# Substitutions in an antibody against a DtxR-type protein

The target is a DtxR-type helix-turn-helix domain protein from the Terrabacteria group. Its site is a largely helical surface mixing acidic and hydrophobic side chains, with an adjoining loop.

Target sequence: MIKLTPSQEDYLETIYLEAEKNGCAKVTDIAKLLDVKKASVTGALSSLCEKGLINYAPYAPITLTAEGEKEAKKILQRHEVMSVFLKNILHLSEDESTLNACRMEHIMTEEMFSRIKSFSAFIQDYCSKNQDFSRQIENLYK

Starting antibody Fv: VH: EVQLQESGPSLVKPSQTLSLTCSVTGDSITIGWWNWIRKFPGNKLEYMGYINLYGRIYYNPSLESRISITRDTSKNQYYLQLNSVTTEDTATYFCARISRYGGSSYWGQGTTLTVSS VL: QAVVTQESALTTSPGETVTLTCRSSTGAVTTDNYANWVQEKPDHLFTGLIGGTSNRIPGVPARFSGSLIGDKAALTITGAQTEDEAIYFCALQEGNNLVFGGGTKLTVL

Modelled complex:
């Protein structure tokens, strides 16, 4: 398993999200988003490149490797899975969901996390195809 | 220039919820890390937590059962709630933009909150 | 949790160079602790000086510099001025947490 520092996780996640939005990431945008100097960005990019997680070369766009995309998705999944479950399955408010997601994600095992993800996906798909069931869920939370 | 201003009540009774607002001008709260820090009588600083550019949150474990940090990007504001306060929560509360990795350190003026019957 | 330790008080004179230190109970301070230095003046006026060990915050006078000295973070004031009389806090990043020291009262006589 690839070990990343918290700083490296923030950079990798930011690169991933910028690449999804814009096709690639730019040093200037990363520096602004993470509130760091450009020199710090170039150092972090070199380190991620050495780990095989990004493509980083002079005058070329910054993109993720397949392994980099896989690692970035792992970082993102923890929060997204909990957010989907709380908001879309339990229909909690934004504030209630954010509070509980923060509290829960720190204590959950990987198996629990995986099952919540699978259950959420199943329920969302089923609700999208069955409006009577979707209404029953809404009524359940009244 | 980034400016931060705390607002909220100056007095809260024990067992109630403390609620504070940080109003930010000069930059978007969708950039960087937005923090809450408090200073106790006796000059002790305690880091409370942050909300970052993506809306991700960290809470100091010492407060995790009682604290909530949220934001409203349309108002460029972020918020602190602290439940079940005691007199030990009497402090001056600051919001601050503090870079995790060294880019900025901008603090509000602070707002003093007293927890008293 | 780490305990961050600073000198409780230091005295210097105008024009002198003074160094404040910041030590962690968990081991040597490294660049991975992203040491922060902030100045507090009366009425809770906090001014960020240094972030990320050595990065001077925009607008901060050049006489302030940050570094690692041995196993500690350090704030050096080269050519101290009377307006530098203040309390100086360091903070060390520990994971997602920031751990503040107890502050150093700097007196400039």

H: and L: mark the antibody's heavy and light chains, each numbered sequentially, and unprefixed residues belong to the target. Every structure and binding verdict here comes from computation rather than experiment. Each round alters the template, meaning the best design so far.

## Round 1

Would H:Ile31 to Leu with H:Leu53 to Val give a better binder? No, a far worse one is predicted.

In the template, H:Ile31 in CDR-H1 rests against Lys32 and Leu33, and H:Leu53 in CDR-H2 also meets Leu33. The variant has no reliable pose. Shape may matter at this hydrophobic patch, but neither substitution can be blamed individually.

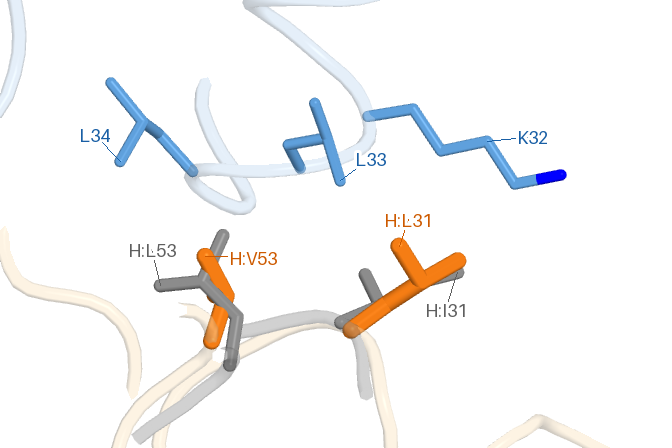
H:Ile31 to Leu and H:Leu53 to Val, overlaid on the template's pose near Lys32, Leu33 and Leu34, with old side chains gray, new ones orange and target residues blue. Here and below, any dashes link polar atoms that lie close in one sampled model; some don't hold up in repeat predictions, and the text doesn't count them.

## Round 2

Does H:Tyr59 to Asp improve recognition of the target? No, predicted recognition worsens sharply.

This CDR-H2 tyrosine only grazes Leu99, and the variant cannot be placed confidently. A carboxylate may be unwelcome beside that hydrophobic side chain.

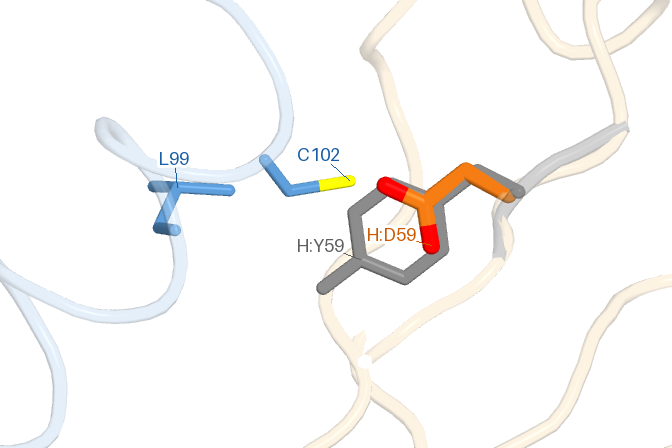
H:Tyr59 to Asp, overlaid on the template's pose near Leu99 and Cys102.

## Round 3

Is the L:Tyr34 to Ser version a better binder than the template? No, it is predicted to be poorer.

The CDR-L1 tyrosine just brushes Ser7, yet serine leaves the pose uncertain. So faint a contact explains little, and the ring may instead support neighboring loops.

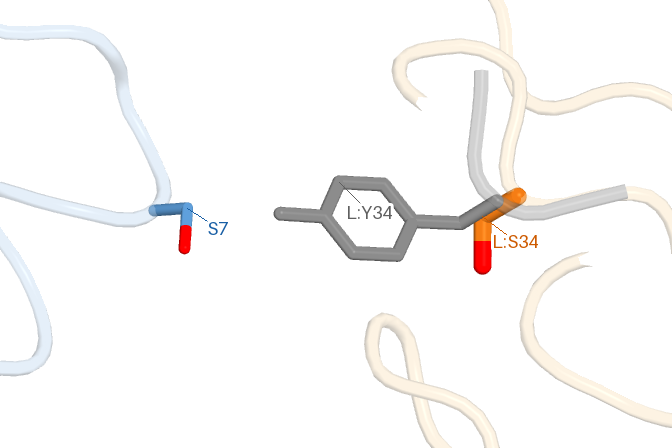
L:Tyr34 to Ser, beside Ser7.

## Round 4

Would H:Gly32 to Ser make the antibody bind any differently? Yes, more strongly in the prediction.

This CDR-H1 position keeps its backbone hydrogen bond with Leu33, while serine adds packing and a hydrogen bond to Asp35. A small hydroxyl donor suits a carboxylate, which probably outweighs H:Trp33 losing its packing on Asp10. The substitution joins the template.

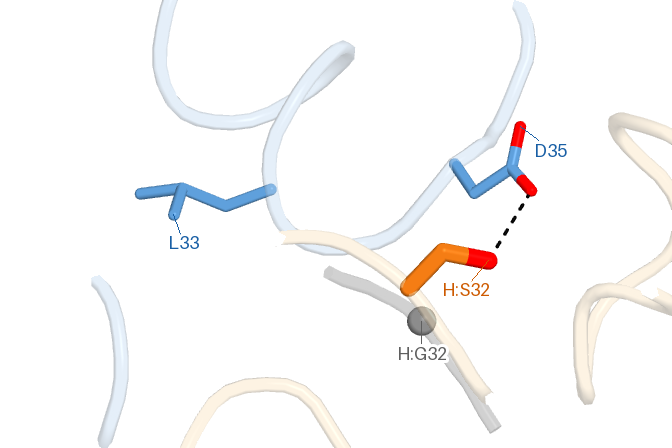
H:Gly32 to Ser, with Leu33 and Asp35.

## Round 5

What is the expected affinity change for H:Tyr101 to Lys? None to speak of.

The CDR-H3 tyrosine lies against Ser7, Asp10 and Val36 and hydrogen-bonds to Asp10. Lysine forms a salt bridge with Asp10, hydrogen-bonds to Ser7 and packs against Tyr11, Leu34 and Val36. Elsewhere, contacts with Leu34 and Lys37 are gained, but framework H:Glu64 loses a salt bridge to Arg103. The trade appears even, and tyrosine stays.

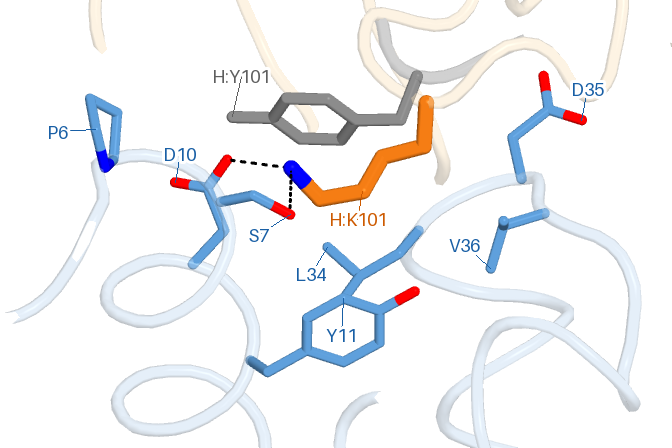
H:Tyr101 to Lys, among Pro6, Ser7, Asp10, Tyr11, Leu34, Asp35 and Val36.

## Round 6

Would L:Asn55 to Gln give a better binder? No, an equivalent one is predicted.

The CDR-L2 asparagine leans on Lys37, which the longer amide only skims. H:Gly103 also loses its backbone hydrogen bond with Asp35. Neither contact seems decisive, and the template is unchanged.

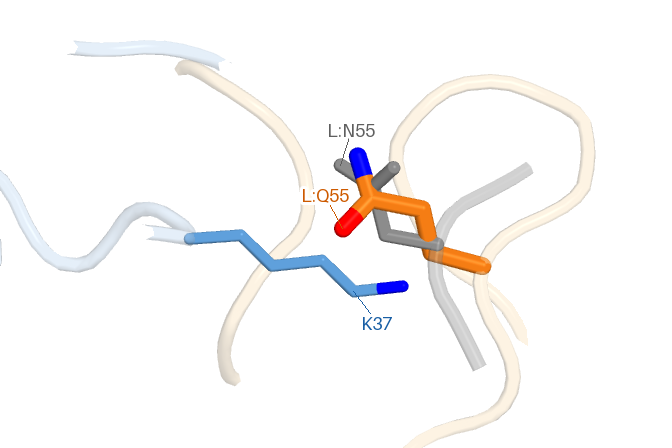
L:Asn55 to Gln, beside Lys37.

## Round 7

Does H:Gly102 to Phe improve recognition? No, computed recognition becomes much worse.

This CDR-H3 glycine makes no lasting target contact, and phenylalanine yields no dependable pose. The loop may need glycine's flexibility or lack room for a ring.

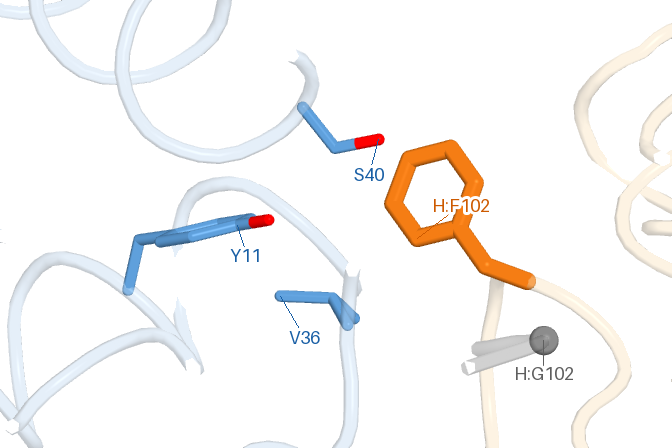
H:Gly102 to Phe, near Tyr11, Val36 and Ser40.

## Round 8

Is the version with H:Arg56 to Trp and H:Ser104 to Ile a better binder? No, it is predicted to be far poorer.

H:Arg56 in CDR-H2 forms a salt bridge with Glu13, and H:Ser104 in CDR-H3 hydrogen-bonds to Asp35. The variant's pose is unresolved. Both carboxylates lose polar partners to hydrophobic replacements, a plausible cost that cannot be divided between the substitutions.

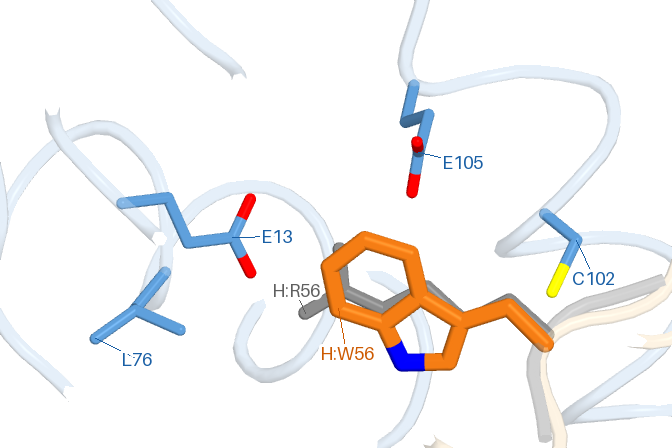
H:Arg56 to Trp, overlaid on the template's pose near Glu13, Leu76, Cys102 and Glu105.

## Round 9

Would H:Tyr54 to Asn with L:Asn96 to Arg change binding? Yes, the pair is modelled to bind more strongly.

In CDR-H2, asparagine preserves tyrosine's hydrogen bond to Thr14 and contact with Leu17, and adds packing on Glu13. In CDR-L3, where asparagine hardly reaches His106, arginine lies against Pro6 and forms salt bridges with Glu9 and Asp10. H:Leu53 also gains Leu34, and H:Tyr101 bonds to the Ser7 backbone. Charge pairing is an attractive explanation, though neither substitution is tested alone. Both enter the template.

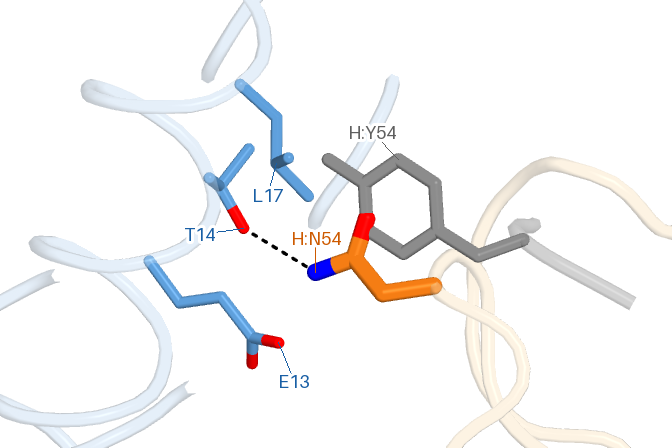
H:Tyr54 to Asn, with Glu13, Thr14 and Leu17.

## Round 10

What affinity change is expected for H:Leu53 to Pro? Essentially none.

Proline keeps the contact with Leu33 but gives up Leu34, suggesting that the latter is dispensable here. Leucine is retained.

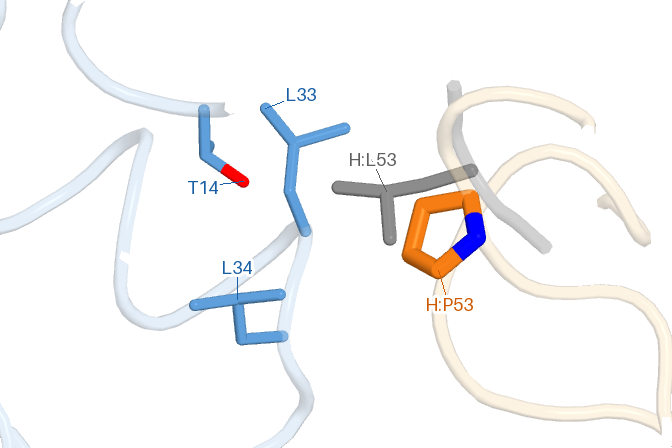
H:Leu53 to Pro, near Thr14, Leu33 and Leu34.

## Round 11

Would H:Tyr101 to Arg with L:Tyr34 to Lys give a better binder? No, a worse one is predicted.

Arginine packs against Ser7 and Val36 and trades tyrosine's hydrogen bonds to Ser7 and Asp10 for a salt bridge with Asp10. Lysine loses the faint touch on Ser7. H:Ser104 gains a backbone bond to Asp35, but H:Asn54 lets go of Glu13, Thr14 and Leu17. That loss may explain the decline, and either substitution could cause it.

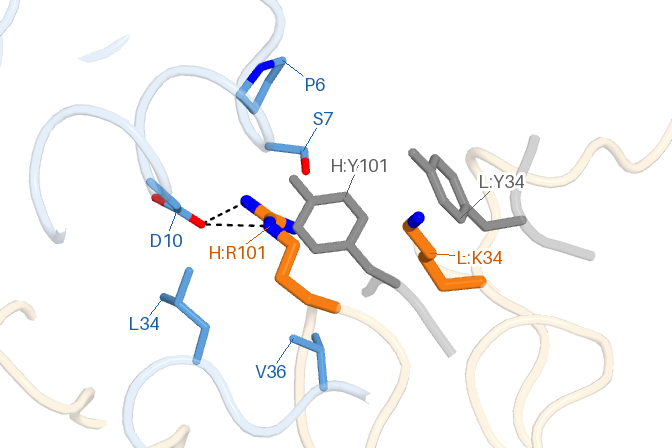
H:Tyr101 to Arg and L:Tyr34 to Lys, with Pro6, Ser7, Asp10, Leu34 and Val36.

## Round 12

Does H:Asn54 to Tyr with H:Tyr59 to Leu improve recognition? No, predicted recognition is about the same.

The restored tyrosine covers Glu13 and Leu17 without bonding to Thr14. Leucine exchanges packing on Cys102 for a slight touch on Leu99. The template stands. This tie hints that L:Arg96 drives the gain in round 9, although the accompanying leucine clouds the comparison.

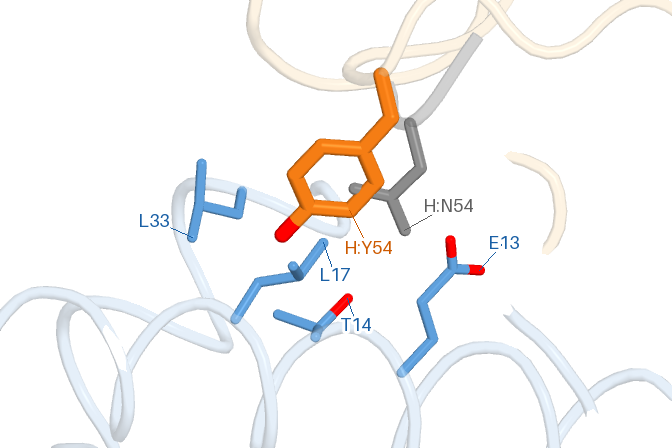
H:Asn54 to Tyr, near Glu13, Thr14, Leu17 and Leu33.

## Round 13

Is the version with H:Asn54 to Arg and H:Gly102 to Ile a better binder? No, it is computed to be much poorer.

Arginine keeps the packing on Glu13 and Leu17 and swaps the Thr14 hydrogen bond for a salt bridge with Glu13. Where glycine grazes Asp35, isoleucine presses against Val36 and Ser40. Other residues lose contacts with Pro6, Ser7 and Leu34. Round 7 makes bulk at H:102 the likelier culprit, without clearing the arginine.

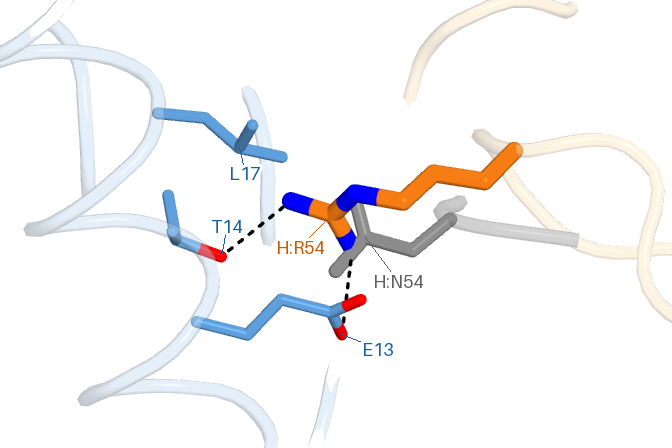
H:Asn54 to Arg, with Glu13, Thr14 and Leu17.

## Round 14

Would H:Arg97 to Leu make the antibody bind differently? No, predicted binding is essentially unchanged.

This CDR-H3 salt bridge with Asp35 shrinks to a glancing contact. H:Gly103 loses its backbone bond with Asp35, while H:Ile67 gains one to Arg103. The nearby serines may satisfy Asp35 well enough. Arginine remains in the template.

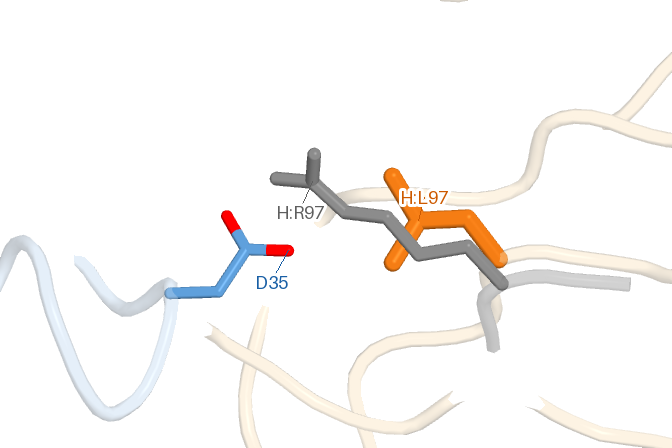
H:Arg97 to Leu, beside Asp35.

## Round 15

What is the expected affinity change for L:Tyr34 to Trp? Little or none.

Both rings merely brush Ser7. H:Tyr59 and H:Ile67 pick up contacts with Arg103, while H:Tyr101 loses its bond to the Ser7 backbone. Alongside rounds 3 and 11, this suggests a supporting role for an aromatic residue. Tyrosine is kept.

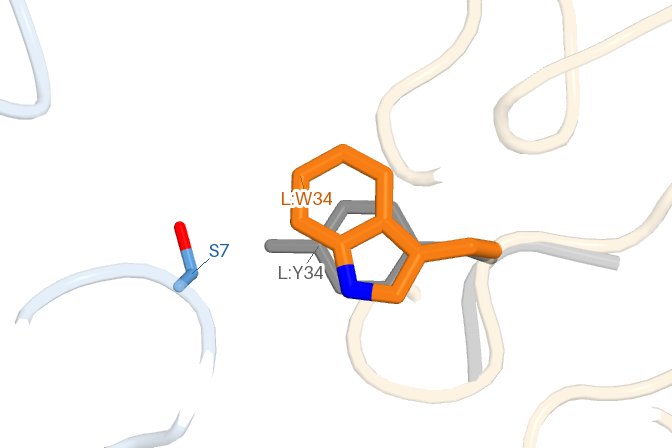
L:Tyr34 to Trp, beside Ser7.

## Round 16

Would H:Trp33 to Phe give a better binder? Yes, a better one is predicted.

In the current template, this CDR-H1 tryptophan sits against Asp10 and Leu34. Phenylalanine only skims them, and H:Gly103 loses its backbone bond with Asp35. The contacts do not explain the gain, though a smaller ring might ease crowding. The substitution is adopted.

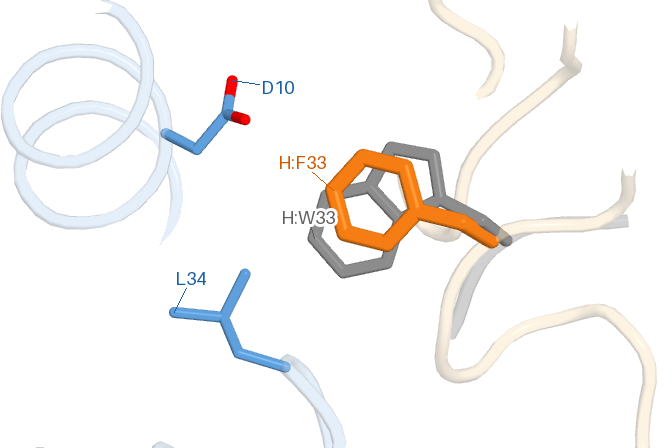
H:Trp33 to Phe, with Asp10 and Leu34.

## What this target wants from a binder

The best design carries H:Gly32 to Ser, H:Trp33 to Phe, H:Tyr54 to Asn and L:Asn96 to Arg. It is predicted to bind far better than the starting antibody, with a confidently modelled interface.

Final antibody Fv: VH: EVQLQESGPSLVKPSQTLSLTCSVTGDSITISFWNWIRKFPGNKLEYMGYINLNGRIYYNPSLESRISITRDTSKNQYYLQLNSVTTEDTATYFCARISRYGGSSYWGQGTTLTVSS VL: QAVVTQESALTTSPGETVTLTCRSSTGAVTTDNYANWVQEKPDHLFTGLIGGTSNRIPGVPARFSGSLIGDKAALTITGAQTEDEAIYFCALQEGRNLVFGGGTKLTVL

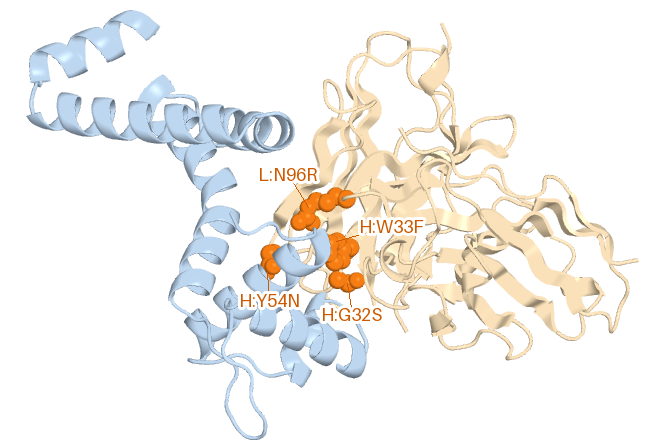
The final complex, with the target pale blue, the binder pale orange and side chains that differ from the start as orange spheres.

The predictions favor positive charges and hydrogen-bond donors facing the target's carboxylates. L:Arg96 pairs with Glu9 and Asp10, H:Arg56 with Glu13, and H:Tyr101 bonds to Asp10, where lysine serves about equally. Asp35 takes small hydroxyls at H:32 and H:104, while its salt bridge with H:Arg97 appears optional.

Around Leu33, the models favor hydrophobic packing from H:Ile31 and from leucine or proline at H:53. They accommodate asparagine or tyrosine at H:54 against Leu17, prefer phenylalanine to tryptophan at H:33, and favor an aromatic ring at L:34.

The predictions argue against bulk at H:102, aspartate at H:59 and serine at L:34. They also disfavor the paired substitutions tried at H:31 and H:53, at H:56 and H:104, and at H:101 and L:34. An added salt bridge alone is no assurance of better predicted binding.